The starting design is a 77-residue minibinder with three helices, modelled against a DUF2247 family protein from Bacillus subtilis. It has no well-defined position on the target. All structures and binding effects described here are computed, not measured.

Target sequence: MKIALNTFKVHHVNDDWKTLYVGLKQGWINKIEVMNYAVEYLMNHPGVHQEEVLELAWGDKDDIEEAILNILRVEENSFYAIEKRKWRYVILLEVKSNYSDHAMELLSKLAEVYADMNYPKRYGGFYSLSSF

Starting binder: NDLAALLRPINFKPVLQHFFDDVIGVPAAAAGSGDEEFNEEDLEFNLDDIDFDNLDEDTAKKLAKKFTDFLDKASAQ

Structure prediction before any mutation:
Amino acid sequence: MKIALNTFKVHHVNDDWKTLYVGLKQGWINKIEVMNYAVEYLMNHPGVHQEEVLELAWGDKDDIEEAILNILRVEENSFYAIEKRKWRYVILLEVKSNYSDHAMELLSKLAEVYADMNYPKRYGGFYSLSSF
Amino acid sequence: NDLAALLRPINFKPVLQHFFDDVIGVPAAAAGSGDEEFNEEDLEFNLDDIDFDNLDEDTAKKLAKKFTDFLDKASAQ
């Protein structure tokens, strides 16, 4: 399952470097989403000279997750569970807005999305095939 | 891929029950609900009575409504 960071903005939920870290770690976003966020961050924070942000914006960093943790300067355990819950909420809002008039499709997508959030990402959509 | 083989026979009911218990806070009925403080909506809607192999449209609409109502309340904050 791949999710655009713009989904957070559509549903009026704040996204920050913690959001990127969790999204990248879970496989919901890719490197290009991180690069675009870093570019936008620099545009909205003139005078920022933090090397990790510049490297992410230019795509020069090989270990993107490490770079984000260096920007945050906090331990992963301090935010990961809370931020993953925020991701879950935004994903569910997106499902509601795309399937609200189709009860059977909504429930099938809910099962698929919920399984993806709680299981390895190799086989997304797998639960939509079961029991029917 | 061994993990895919382990996940193929997935029962839709436990996933939905886990979702409603975990995200929305509706008690899971899979273990047999003993709670005496049901509201009328909970009394009309018991996950143990649902045949997920033959889910009817009325039951699907009730489940979908509980989901959308939960998110509408959360979005109003």
């Amino acid at each position: 399952m791949k999710i655009a960071l713009n989904t957070f903005k559509v549903h009026h939920v704040n996204d920050d470097w913690k959001t990127l870290y969790v999204g990248l770690k879970q496989g919901w976003i890719n490197k290009i989403e991180v690069m675009n966020y870093a570019v936008e961050y620099l545009m909205n924070h003139p005078g920022v000279h933090q090397e990790e942000v510049l490297e992410l914006a230019w795509g020069d960093k090989d270990d993107i997750e490490e770079a984000i943790l260096n920007i945050l300067r906090v331990e992963e355990n301090s935010f990961y569970a809370i931020e993953k819950r925020k991701w879950r909420y935004v994903i569910l809002l997106e499902v509601k807005s795309n399937y609200s008039d189709h009860a059977m499709e909504l429930l099938s997508k809910l099962a698929e999305v919920y399984a993806d959030m709680n299981y390895p990402k190799r086989y997304g959509g797998f639960y939509s095939l079961s029991s029917f | 891929n061994d993990l895919a083989a382990l996940l193929r026979p997935i029962n839709f009911k436990p996933v939905l029950q886990h979702f409603f218990d975990d995200v929305i806070g509706v008690p899971a009925a899979a273990a047999g609900s003993g709670d005496e403080e049901f509201n009328e909506e909970d009394l009309e809607f018991n996950l143990d009575d649902i045949d997920f192999d033959n889910l009817d449209e009325d039951t699907a609409k009730k489940l979908a409504k509980k989901f959308t109502d939960f998110l509408d309340k959360a979005s109003a904050q």

Each candidate mutates the parent, the best binder so far, and is compared with it.

## Candidate 1

The mutations are I10L in a loop, H18V in helix 2 and A64Y in helix 3. The predicted effect is negative. Neither this candidate nor the starting design docks reliably, so contacts cannot explain the decline. The starting design remains the parent.

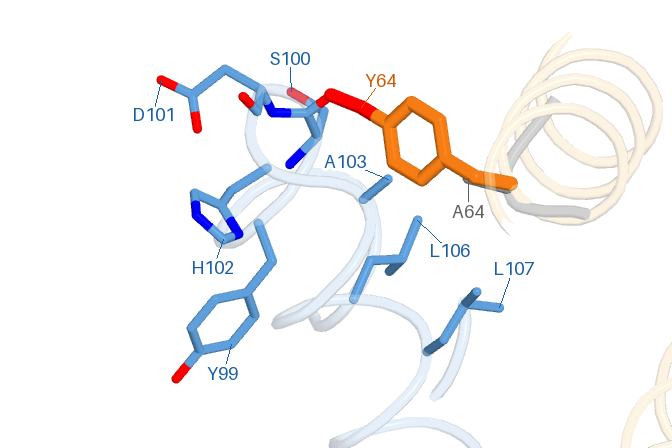
A64Y near target S100, A103, L106 and L107, with the old side chain gray, the new one orange and target residues blue. The close-ups each come from a single predicted structure, whose polar contacts are dashed; the text follows the consensus of the predictions, so the two can differ.

## Candidate 2

I10T/F12M/F19Y/D22S changes the same loop position and three residues in helix 2, with a neutral predicted effect. The binder gains hydroxyl groups and loses an acidic side chain, but its placement is still uncertain. None of the mutations is kept.

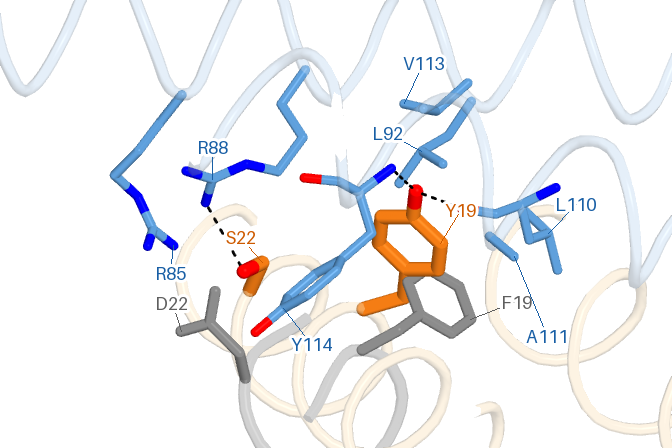
F19Y and D22S with target R85, R88, L92, L110 and Y114.

## Candidate 3

A4L/I10T/V15I/F19Y leaves predicted binding about the same, and the parent stays. A pose does emerge, however. In helix 1, binder L4 rests on target M104 and S108. In helix 2, I15 meets target Y114, while Y19 lies against target L92 and L110 and hydrogen bonds to the backbone of L110 and Y114. T10 makes no lasting contact.

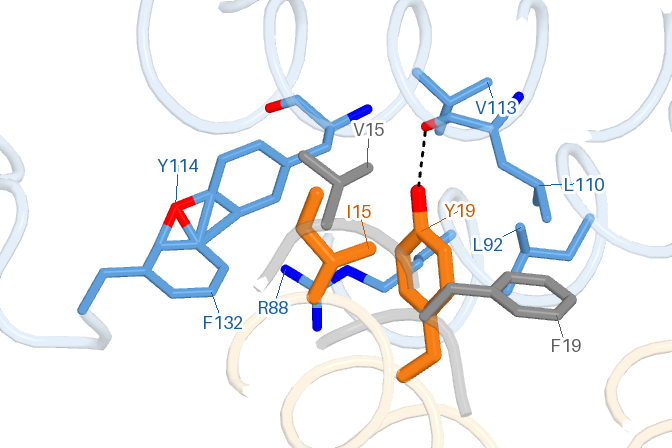
F19Y and V15I near target L92, L110 and Y114, with the old binder superposed on the new pose.

## Candidate 4

For F12M/P14G/S75Q, the predicted effect is positive. The previously unplaced binder now settles on the target. In helix 2, flexible M12 packs against target A111, and G14 has no steady partner. Near the end of helix 3, Q75 leans on target L93 and hydrogen bonds to K96, a reach that serine would probably lack. The mutations arrive together, so they share the credit, and this candidate becomes the parent.

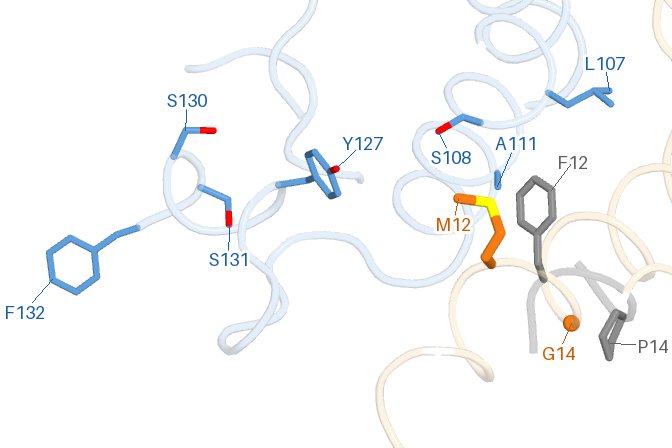
F12M and P14G beside target L107, S108, A111 and F132.

## Candidate 5

With H18D/F19S/K61R, the predicted effect is negative and the pose becomes unreliable. In the parent, binder H18 packs on target Y114, and F19 covers target L92, L110 and Y114, while K61 only grazes target A103. Replacing both rings with short polar groups plausibly leaves that hydrophobic patch without a partner. The parent is retained.

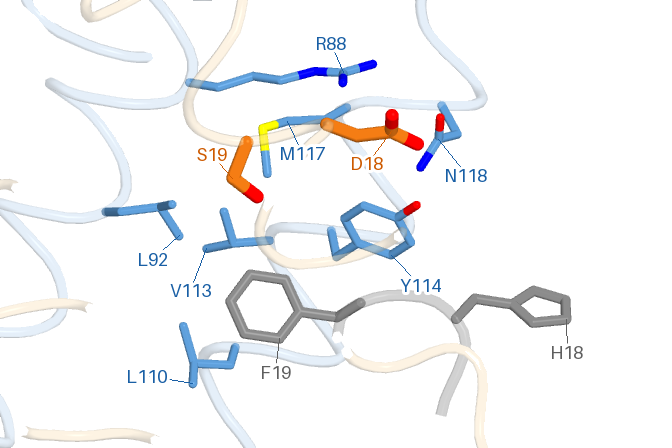
F19S and H18D near target L92, L110 and Y114, with the variant overlaid on the parent's pose.

## Candidate 6

L16W/L63Y/Q75L also has a negative predicted effect and is dropped. Binder L16 and L63 both meet target L107 in the parent, and larger rings may not fit around it. Leucine at binder position 75 cannot keep the hydrogen bond to target K96. With no dependable pose for the candidate, these explanations remain tentative.

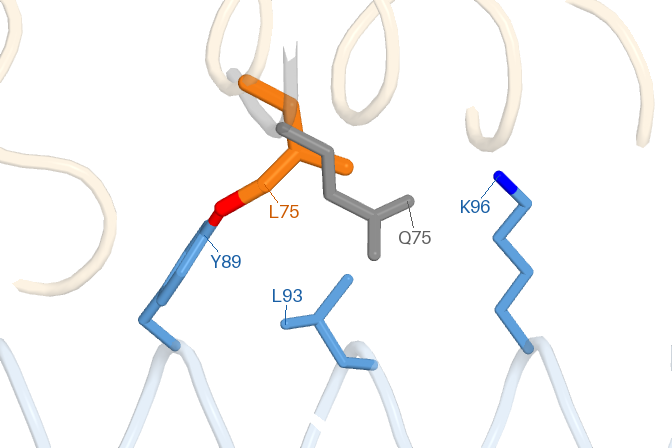
Q75L with target Y89, L93 and K96.

## Candidate 7

The predicted effect of V15I/F19L/D21L/L63V is strongly positive, making this the parent. The pose shifts. Binder L19 keeps phenylalanine's contacts with target L92, L110 and Y114 and adds Y119. Where binder D21 had no steady partner, L21 packs on target Y123 and F126. I15 stays on target A111 and Y114, V63 stays on target L107, and the unchanged H18 gains target K121 and Y123. Broader hydrophobic coverage by helix 2 is a likely reason, though no single mutation is isolated.

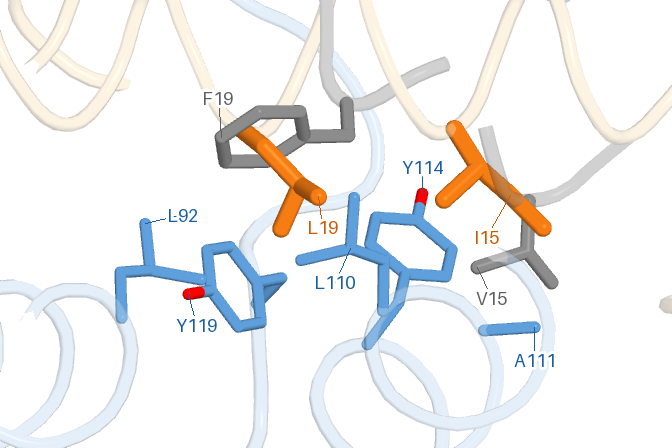
F19L and V15I with target L92, L110, A111, Y114 and Y119, the old binder superposed on the new pose.

## Candidate 8

H18D/L19Y/G34R/T68V gives a strongly negative predicted effect. Binder D18 still hydrogen bonds to target Y114 but loses histidine's contacts with P120, K121 and Y123. Y19 gains hydrogen bonds to the target backbone yet gives up target Y119. As the pose moves, binder L21 leaves target Y123 and D22 stops packing on target R85 and Y119. R34 finds no partner, and V68 meets target K96 as threonine did. The new hydrogen bonds apparently cannot offset the lost packing, and the parent stands.

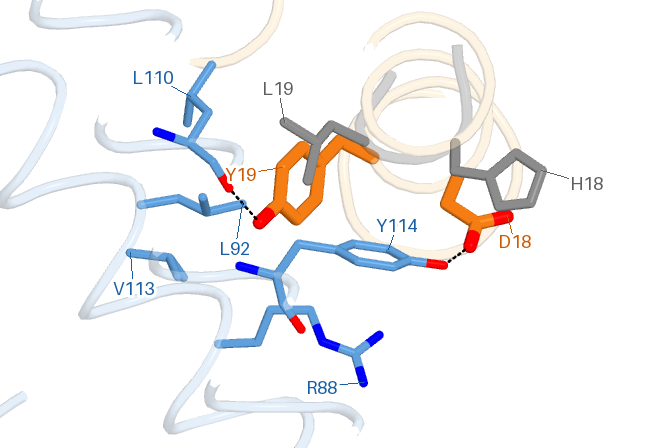
L19Y and H18D near target R88, L92, L110 and Y114, with the old binder overlaid on the new pose.

## Candidate 9

For L21K/V26A/F67Y/Q75N, the predicted effect is again strongly negative, so nothing carries forward. Charged K21 abandons target Y123 and F126, and A26 moves from target Y123 to R85. Binder H18 loses Y123 too, suggesting that helix 2 has slipped from this aromatic patch. In helix 3, Y67 keeps its packing and adds a hydrogen bond to the backbone of target L92, while the shorter N75 bonds to target Y89 instead of K96.

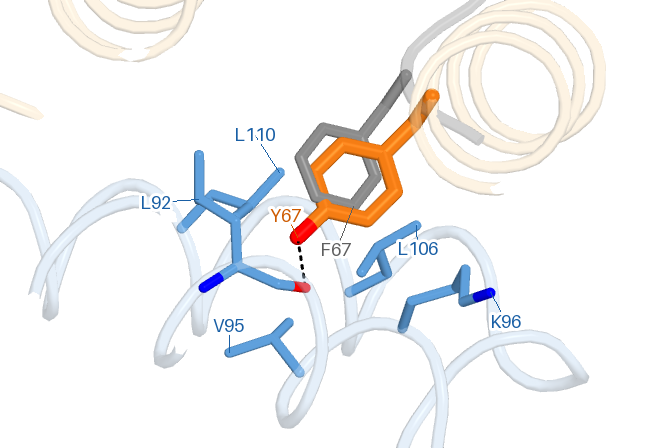
F67Y among target L92, V95, K96, L106 and L110.

## Candidate 10

N11D/A30R/L55F/T68V has a positive predicted effect and becomes the parent. Binder V68 adds target S100 to its contact with K96; a methyl in place of a hydroxyl may suit the nonpolar stem of that lysine. F55, in a loop, packs on target L107 as leucine did, and a shift in pose brings binder L16 and A64 against L107 too. D11 and R30 make little or no contact. Closer packing around L107 may explain the gain. T68V also appeared in candidate 8, so it does not ensure improvement.

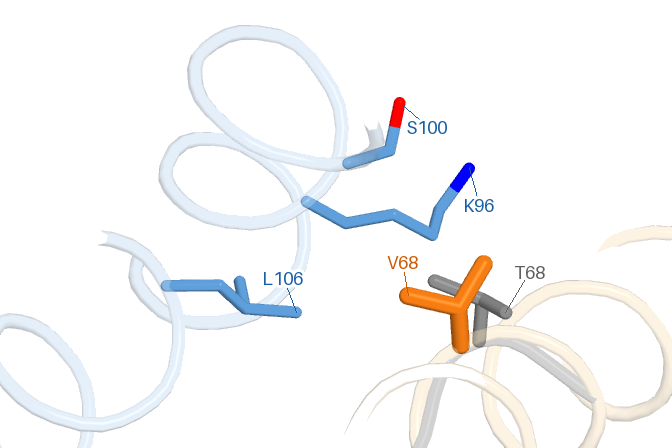
T68V beside target K96, S100 and L106.

## Candidate 11

I15Y/G25Y/D72Y/Q75F introduces four aromatic rings. The predicted effect is strongly negative, and the candidate is discarded. It has no trustworthy pose. The mutations remove both binder D72's salt bridge and Q75's hydrogen bond to target K96. Tyrosine may also crowd the space that I15 fills beside target A111 and Y114, or the spot where G25 skims target R85.

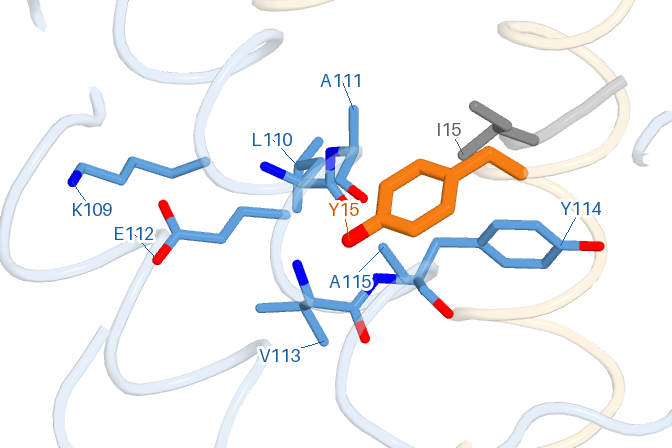
I15Y near target L110, A111 and Y114, with the variant superposed on the parent's pose.

## Candidate 12

G25A/V26A/K61S/A74H is negative in its predicted effect, leaving the parent in place. Binder A25 gains packing on target R85, and H74 packs and hydrogen bonds with target Y89. But shortening V26 gives up most of its contact with target R85 and K86, and S61 only brushes target A103, where lysine packed. Binder L16 and A64 also leave target L107. These losses seem to outweigh the additions.

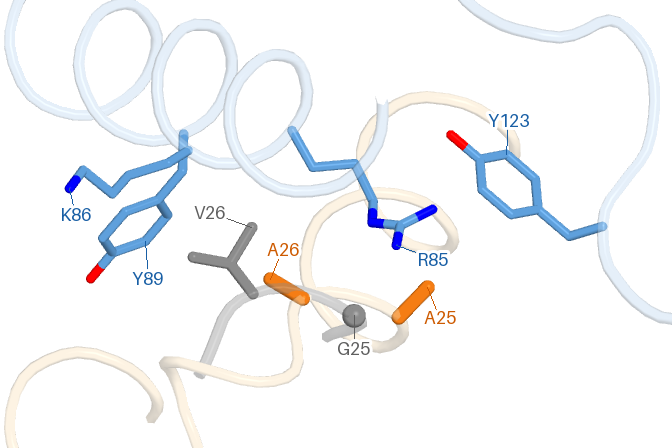
V26A and G25A with target R85, K86, Y89 and Y123.

## Candidate 13

The predicted effect of H18Y/V23W/A64Y is strongly negative. Binder Y18 still packs on target Y114 but loses histidine's hydrogen bonds to Y114 and the Y127 backbone. W23 meets target Y89 as valine did, and Y64 trades target L107 for S100 and L106. In the shifted pose, binder L19 leaves target L92 and Y114 for R88. The larger rings probably push the binder off its hydrophobic seat. The parent is unchanged.

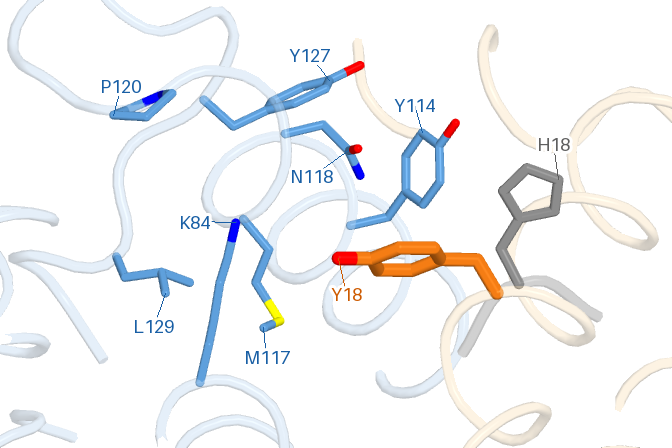
H18Y near target Y114, M117, P120 and Y127.

## Candidate 14

With L19D/V63T/D72W, the predicted effect is strongly negative and no clear pose remains. Aspartate replaces a binder leucine lodged among target L92, L110, Y114 and Y119, where burying a charge is likely costly. W72 also removes the salt bridge to target K96. V63 had only slight contact with target L107 to lose. The set is not kept.

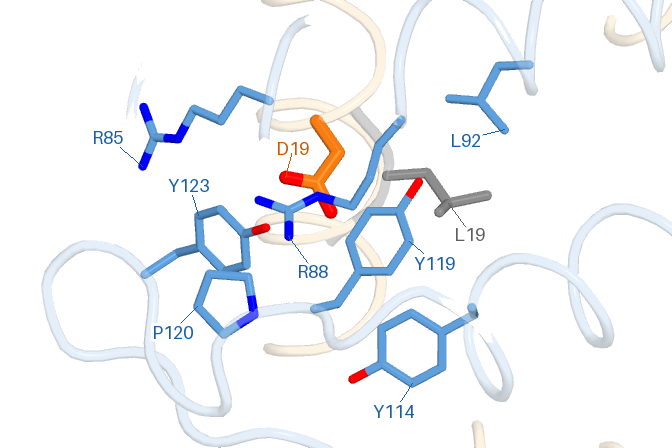
L19D among target R88, L92, Y114 and Y119, with the variant overlaid on the parent's pose.

## Candidate 15

L21M/D22P/A60L/V68L produces a strongly negative predicted effect and is set aside. Binder D22 forms salt bridges with target R85 and R88 and a hydrogen bond with Y123; proline makes none of these and may distort helix 2. M21 loses target Y123 and F126 as the pose shifts. In helix 3, L60 adds target A103 and L107, and L68 adds target L106, but the extra packing does not rescue the candidate.

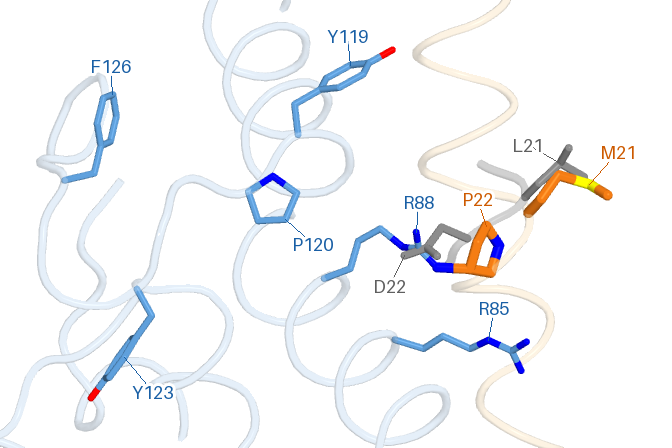
D22P and L21M near target R85, R88, Y123 and F126.

## Candidate 16

For A4L/G25A/P27L/A64G, the predicted effect is positive, and this becomes the parent. The pose moves and helix 1 joins the interface: binder L3, L4 and L7 gather on target M104, with L7 also reaching L107. A25 packs on target R85, which glycine only skimmed. There are costs: L27 loses proline's contact with target I82, G64 has little hold on target L107, and binder H18 loses its hydrogen bond to target Y114. The new leucine cluster plausibly outweighs them, although A4L and G25A each appeared earlier in sets that brought no gain.

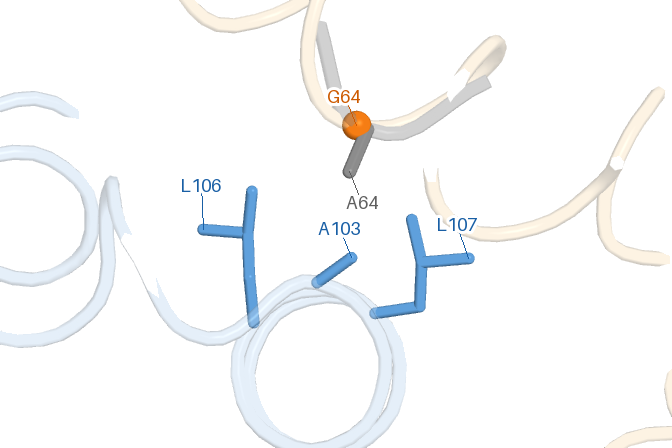
A64G facing target A103, L106 and L107.

## Candidate 17

L6K/L19Y/N46D has a neutral predicted effect, so the parent stays. Binder positions 6 and 46 make no steady contact before or after. Y19 keeps target L92, L110 and Y119, adds Y114 and M117, and hydrogen bonds to the backbone of L110 and Y114. These additions bring no net gain, perhaps because burying a hydroxyl has its own cost. Tyrosine appears tolerable here, which suggests that candidate 8 suffered from its other mutations or its different pose.

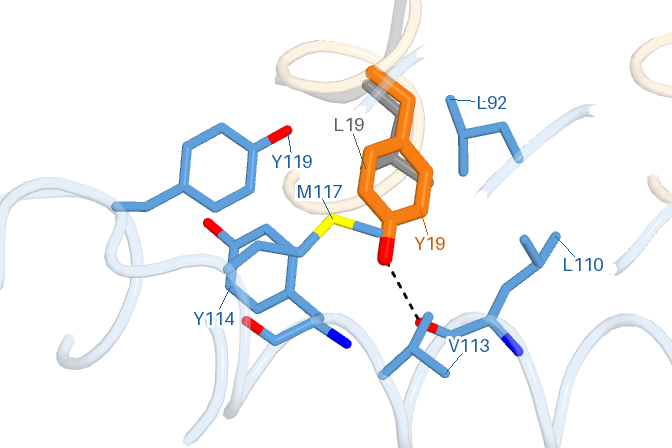
L19Y among target L92, L110, Y114, M117 and Y119.

## Candidate 18

L4T/D11N/M12L/D22A has a negative predicted effect and is not adopted. Binder A22 loses the salt bridges to target R85 and R88 and the hydrogen bond to Y119. The smaller, polar T4 leaves target M104, as do binder L3 and L7. L12 keeps methionine's contact with target L107, and position 11 stays free. The loss of charge pairing, the loosened leucine cluster or both could account for the decline.

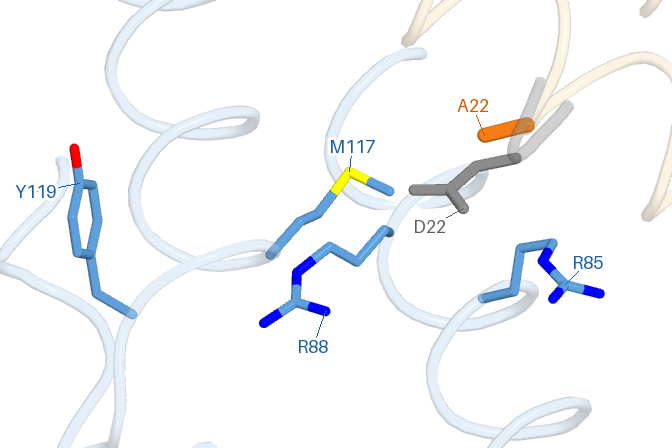
D22A with target R85, R88, M117 and Y119.

## The final design and its target

Candidate 16 is the best design overall, combining the mutations of candidates 4, 7, 10 and 16. Its predicted binding is far better than the starting design's, and its modelled interface is well defined.

Final binder: NDLLALLRPIDMKGILQHLFLDVIAVLAARAGSGDEEFNEEDLEFNLDDIDFDNFDEDTAKKVGKKFVDFLDKAQAQ

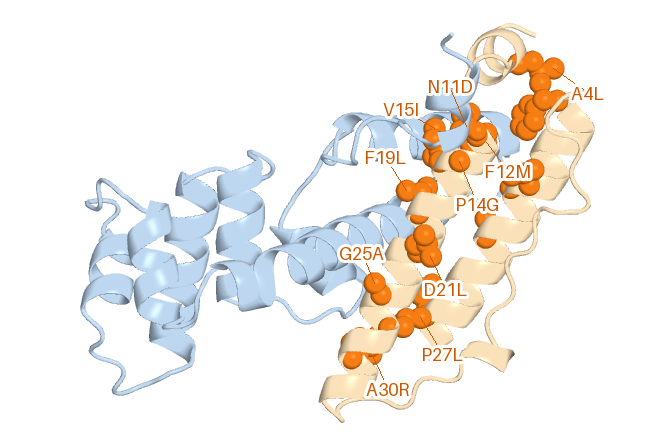
The final complex, with the target pale blue, the binder pale orange and side chains that differ from the start as orange spheres.

The predictions favor hydrophobic cover over the target's helices. Binder L3, L4 and L7 cover target M104, while L7, M12, F55 and V63 surround target L107. I10 and I15 meet target A111, and L19 sits among target L92, L110 and Y119, supported by binder F67 on L110 and L71 on L92. Position 19 appears to need a sizeable, mostly nonpolar side chain, with leucine or tyrosine acceptable. Histidine at 18, against target Y114 and Y119, and valine at 26, against target R85, K86 and Y89, seem worth keeping.

Around that core, the predictions favor partners for the target's basic residues: aspartate at binder position 22 for R85 and R88, and aspartate at 72 with glutamine at 75 for K96.

Since mutations were tested in groups, the cautions are inferences. The predictions argue against short polar or charged residues at binder position 19, bulky rings at 15, 16, 63 or 64, and removal of the partners for the target's basic residues. Added hydrogen bonds do not appear to repay lost packing.